Biochemist: A valine on one target helix sits ringed by the binder's aromatic side chains. The target is a DUF5094 domain-containing protein from Vairimorpha, and its partner is a 64-residue minibinder.

Target sequence: MKTPKKRMTLKTPKRSTKATFKSNDHTKGKKEEVVPVSDKIDDPYKTINELEIDIKNTEKDLINSLQKENELLRSTNLYVQFLGLDISQVGDKYVVKYNSDKDNRFLHFELVPEEDMFVYSLVNSENIDELGVLGDEISFEKGQIAKFFYKVMEIMISD

Starting design: IIYINFSPEELEEVRRKAARYFGFFDDDDDDDLYVFKDDDGGIRFVSRNFYFYINDGRSFLRLF

How do they meet?

Structural biologist: These structures are modelled, so every effect on binding is a prediction rather than a measurement. Your valine is V133, contacted by binder Y21, F24, F25 and F52. The binder's last strand also pairs with the target backbone at S139. Any residue I number above 64 is the target's.

Biochemist: I'm worried the first trial, F60W with L61K, might wreck binding. Should I be?

Structural biologist: Yes, binding is predicted to worsen. On that last strand, F60 rests against M117 and L61 against I138 and F148. The variant cannot be placed reliably. Lysine probably suits that greasy patch poorly, though tryptophan may share the blame.

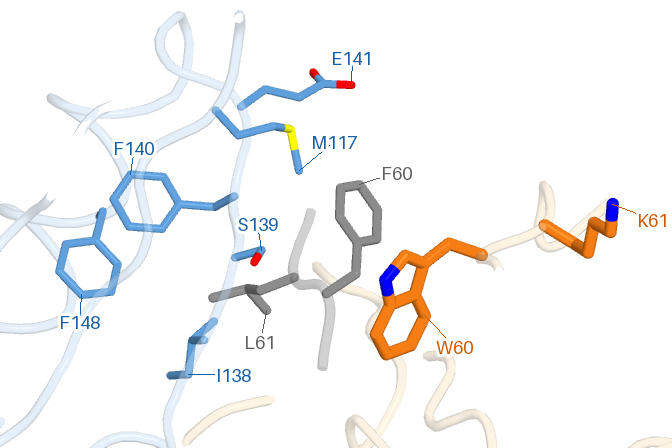
F60W and L61K overlaid on the earlier pose near target M117, I138 and F148, with old side chains gray, new ones orange and target residues blue. Here and below, any dashes link polar atoms that lie close in one sampled model; the text goes by what most predictions agree on, which may be fewer bonds.

Biochemist: Is the F25Y, D26K, L61Y variant worse at binding than the start?

Structural biologist: Yes, it is predicted to be worse. Helix residue F25 contacts V133, and loop residue D26 lies near the like-charged E154. Lysine could relieve that repulsion, so I suspect the more polar tyrosines, but the new pose is too uncertain to tell.

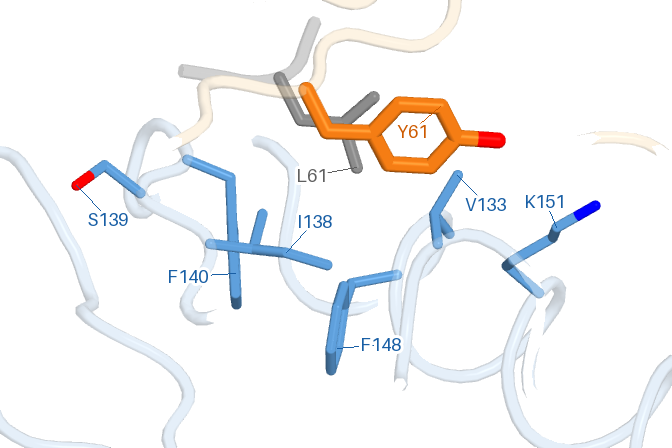
L61Y beside target I138, F140 and F148.

Biochemist: Where does F64V land relative to the start?

Structural biologist: On par, in the prediction. The terminal phenylalanine only grazes K147, while valine hydrogen-bonds to it through the backbone. The ring seems dispensable.

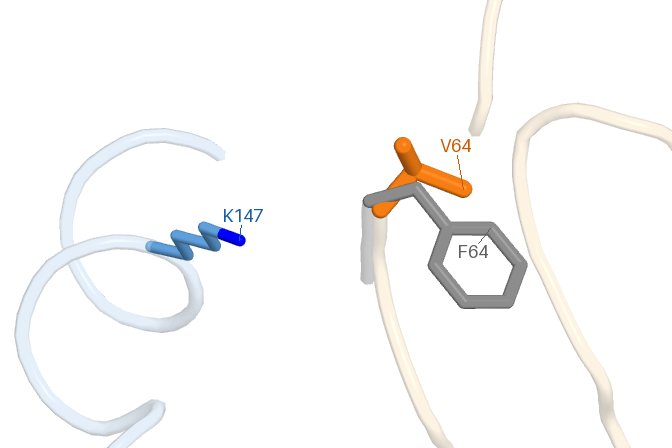
F64V beside target K147.

Biochemist: Do F24L, F60P and L63Y together enhance affinity over the start?

Structural biologist: No, computed affinity falls. F24 nestles among V133, L134, K151 and I155, and L63 lies along K147 and K151. No dependable pose emerges. Leucine may underfill the F24 site, and proline may distort the strand, but none of these mutations is isolated.

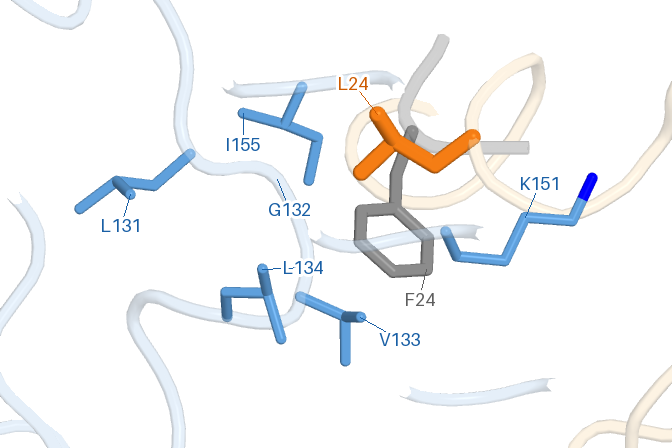
F24L among target V133, L134, K151 and I155.

Biochemist: After S59H, does the binder hold on more or less avidly?

Structural biologist: Apparently neither; predicted binding is about the same. Histidine keeps this strand position's hydrogen bonds to E137 and S139 and adds packing against D136, E137 and I138. Meanwhile L61 loses F148, perhaps offsetting that.

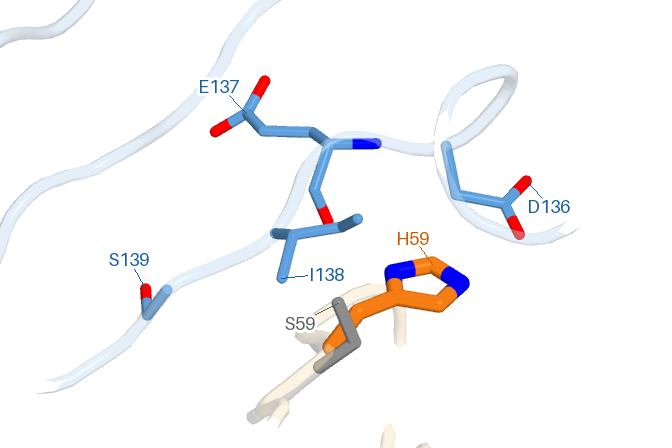
S59H beside target D136, E137, I138 and S139.

Biochemist: Does S59G improve complementarity at the interface?

Structural biologist: Yes, predicted binding improves greatly, making this the best design so far. Serine's hydrogen bond to the E137 backbone gives way to a direct backbone-to-backbone bond, and pairing with S139 persists. Binder I54 gains contact with D136, although L61 again loses F148. My inference is that having no side chain lets the strands pair more closely.

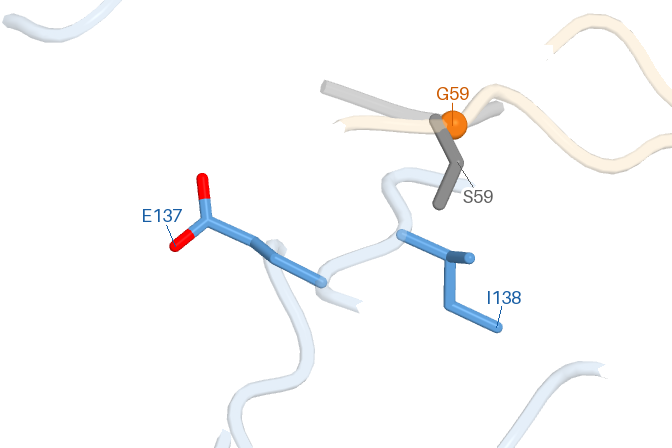
S59G near target E137 and I138, with the old binder overlaid on the new pose.

Biochemist: With G59 carried forward, should I worry about D38R?

Structural biologist: No, it seems to leave modelled binding alone, and it isn't kept. Neither residue at this second-strand position steadily contacts the target, though F24 gains a backbone hydrogen bond to K151.

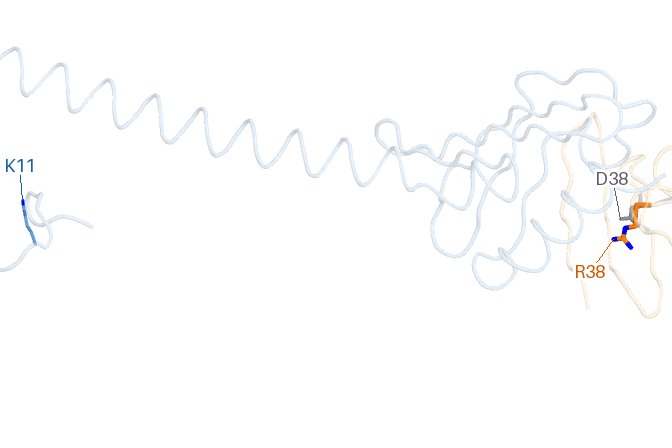
D38R with target K11.

Biochemist: Does R58K bind worse than the best design so far?

Structural biologist: No, the predictions are comparable, and arginine stays. From the last strand it forms a salt bridge with E137, which lysine merely brushes, so that bridge appears to add little.

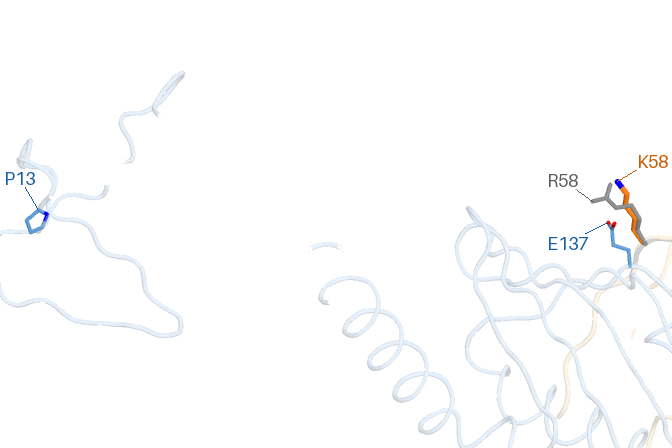
R58K near target P13 and E137.

Biochemist: Where does L61H land?

Structural biologist: Far below, in predicted binding. Leucine lies against I138 while its backbone pairs with S139; with histidine, no clear binding mode is found. This single mutation suggests that a polar ring cannot replace a hydrophobic side chain here, consistent with the lysine and tyrosine trials.

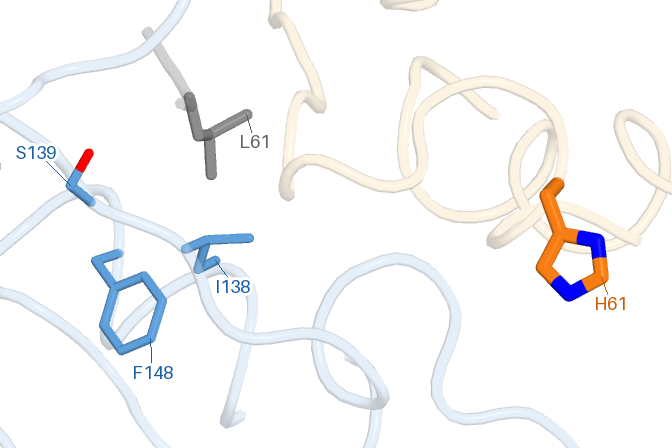
L61H overlaid on the earlier pose near target I138, S139 and F148.

Biochemist: Does the Y53A, L61K, L63A variant show enhanced affinity?

Structural biologist: No, expected affinity is sharply diminished, and the pose is unreliable. L61K would put charge beside I138, and alanine at 63 is probably too short to cover K147 and K151. Y53, on the fourth strand, has no lasting target contact but might support the fold.

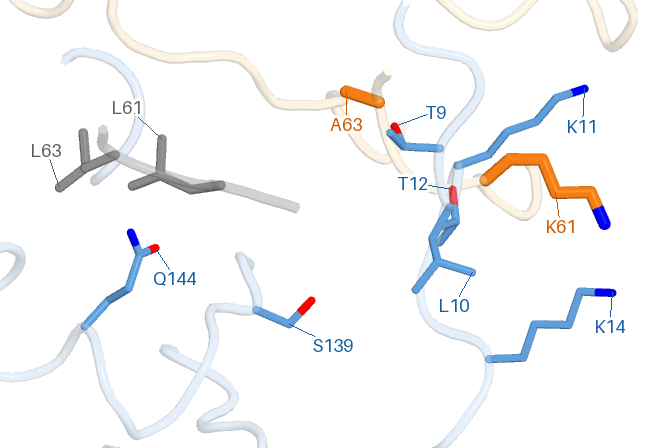
L63A and L61K overlaid on the earlier pose, with target K11, S139 and Q144.

Biochemist: After Y21L, Y34I and R62F, is binding more or less avid?

Structural biologist: Less, the prediction says. On the helix, Y21 covers G132 and V133 and hydrogen-bonds to D136, whereas leucine hardly reaches V133. R62F trades the E141 salt bridge for packing against E141 and Q144, and position 34 stays off the interface. The lost contacts plausibly outweigh a new bridge from binder R20 to E130.

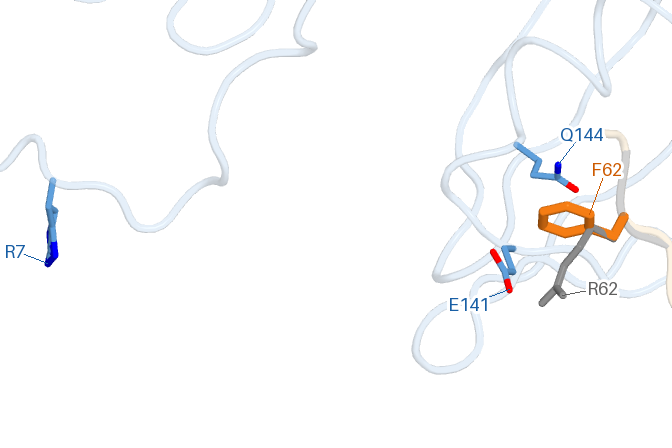
R62F near target R7, E141 and Q144.

Biochemist: Do Y34F, I54L and G59S improve the fit?

Structural biologist: No, modelled binding worsens. Serine undoes the backbone pairing with E137, leucine at 54 loses D136, and position 34 again makes no steady contact. That agrees with the benefit of glycine, though I54L may contribute.

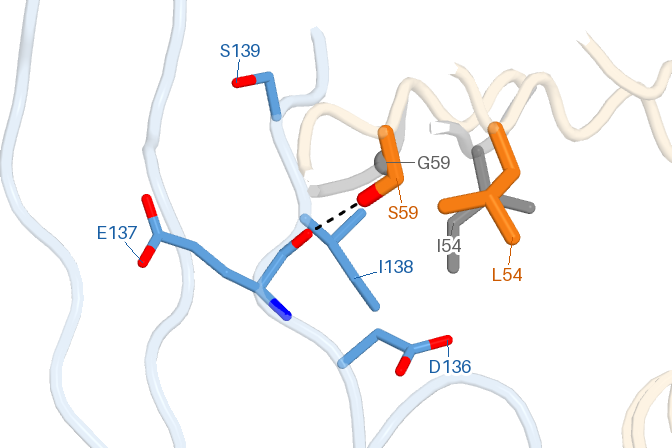
G59S and I54L beside target D136, E137 and S139.

Biochemist: I'm worried about combining F60R, R62N and F64Y. Should I be?

Structural biologist: Yes, binding is predicted to become much weaker. N62 loses the E141 salt bridge, but R60 forms one while still touching M117, and Y64 skims K147 as before. The contacts don't explain so large a drop.

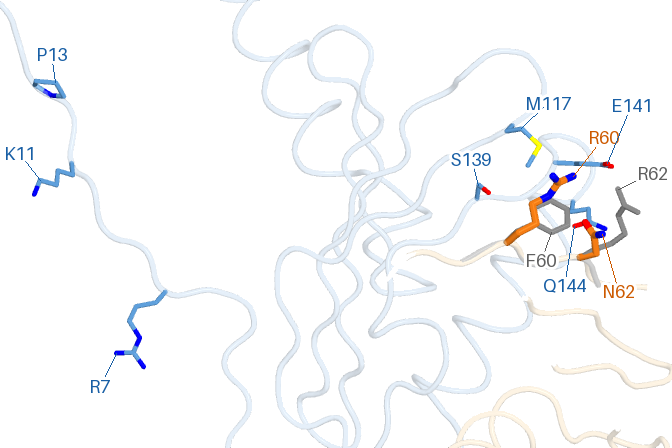
F60R and R62N near target M117, E141 and Q144.

Biochemist: Is the K17R, D27I variant worse than the best design so far?

Structural biologist: No, it's predicted to be better, and both mutations carry forward. Neither helix position 17 nor loop position 27 steadily touches the target, before or after. Elsewhere, F24 gains a backbone hydrogen bond to K151 and R62 settles against Q144. The effect is presumably indirect, and D38R produces that same hydrogen bond without benefit.

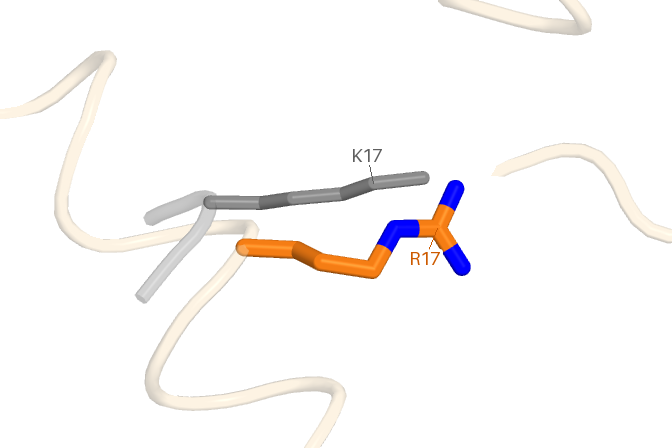
K17R, with no target residue close enough to draw.

Biochemist: Where does the F24W, Y53Q, G57Y variant land relative to that design?

Structural biologist: Far below it in computed affinity, with no trustworthy pose, so none of the three is kept. Tryptophan may overfill the F24 site, and tyrosine may disturb the loop where G57 pairs with the E137 backbone. Y53 has no steady target contact to lose.

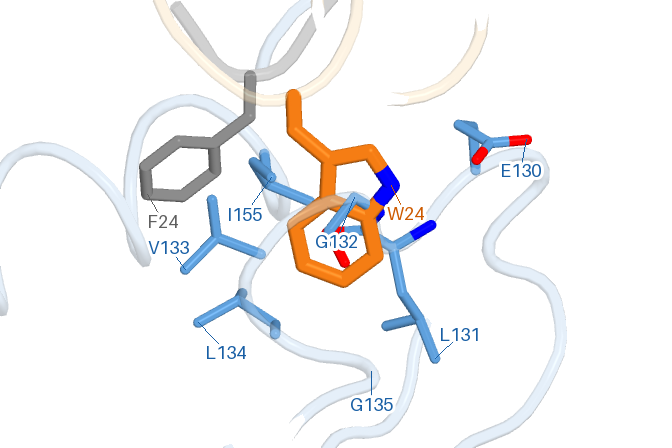
F24W overlaid on the earlier pose near target V133, L134 and I155.

Biochemist: Do G23K, D26N and F64N together enhance affinity?

Structural biologist: Yes, predicted affinity rises, so this becomes the best design so far. From the helix, K23 hydrogen-bonds to the D159 backbone, a contact glycine lacks. Where D26 has no lasting contact, uncharged N26 lightly touches K151 and E154. N64 still just grazes K147, and R62 loses Q144. The new bond or the reduced negative charge near E154 could help, but this trial cannot separate them.

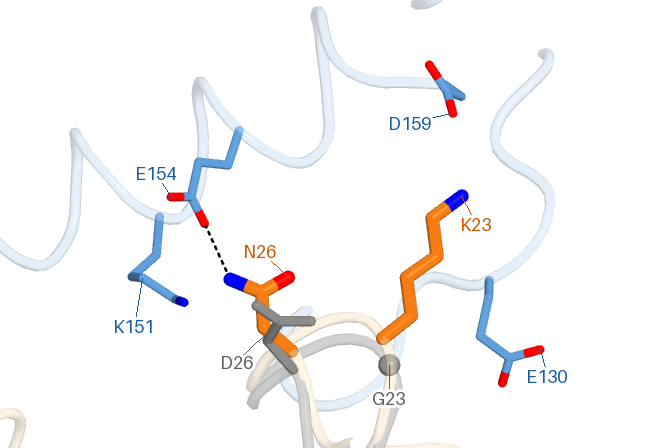
D26N and G23K near target K151, E154 and D159.

Biochemist: Do F25E and L63F make binding more or less avid?

Structural biologist: Less avid, by prediction. E25 gives up V133 and bridges to K151, but also approaches the negative E154. F63 adds packing against Q144 and F148, while R58 and F60 lose some of theirs. I suspect that uncovering V133 and adding repulsion costs more than the larger side chain at 63 returns.

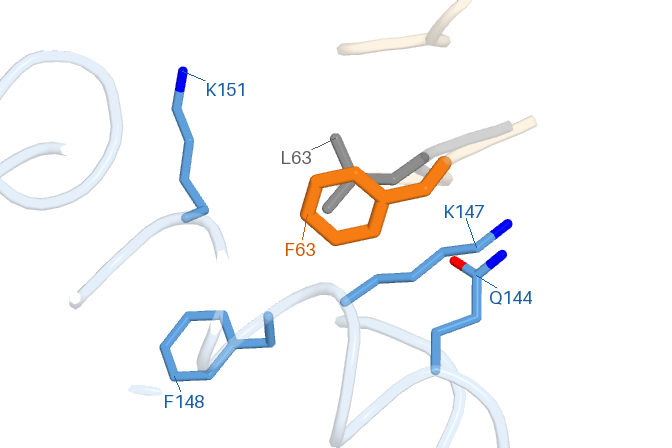
L63F among target Q144, K147, F148 and K151.

Biochemist: Do F24I, F25Y and F60L improve complementarity over the best design so far?

Structural biologist: No, predicted binding is far worse. I24 touches E130 and I155 but loses V133, L134 and K151. Y25 keeps V133 and adds K151, L60 loses M117, and Y21 loses its hydrogen bond to D136. The smaller side chains at 24 and 60 are the likely, though unisolated, causes.

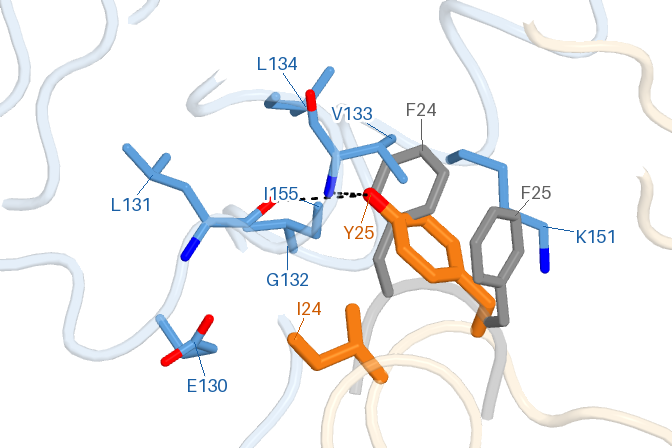
F24I and F25Y near target E130, V133, K151 and I155.

Biochemist: Which design comes out best overall?

Structural biologist: The one with K17R, G23K, D26N, D27I, S59G and F64N. Its interface is confidently modelled, and it is predicted to bind far better than the start.

Final design: IIYINFSPEELEEVRRRAARYFKFFNIDDDDDLYVFKDDDGGIRFVSRNFYFYINDGRGFLRLN

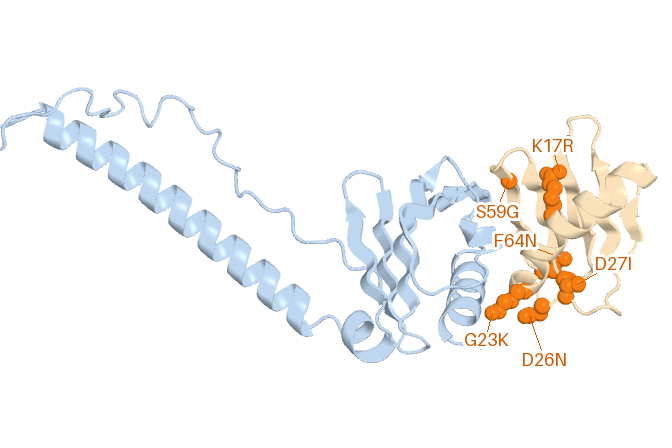
The final complex, with the target pale blue, the binder pale orange and side chains that differ from the start as orange spheres.

Biochemist: So what does this target want from a binder?

Structural biologist: The predictions favor close backbone pairing with E137 and S139, with glycine at binder position 59 and leucine at 61 against I138. Single mutations support both choices. Combined mutations suggest keeping Y21, F24 and F25 around V133, F60 on M117, R62 beside E141 and L63 along K147 and K151. Lysine at 23 and a neutral residue at 26 may help, while 38, 58 and 64 tolerate the single mutations tried. The things to avoid appear to be polar or charged side chains at 61, an acid near E154, proline in the pairing strand, and resizing F24.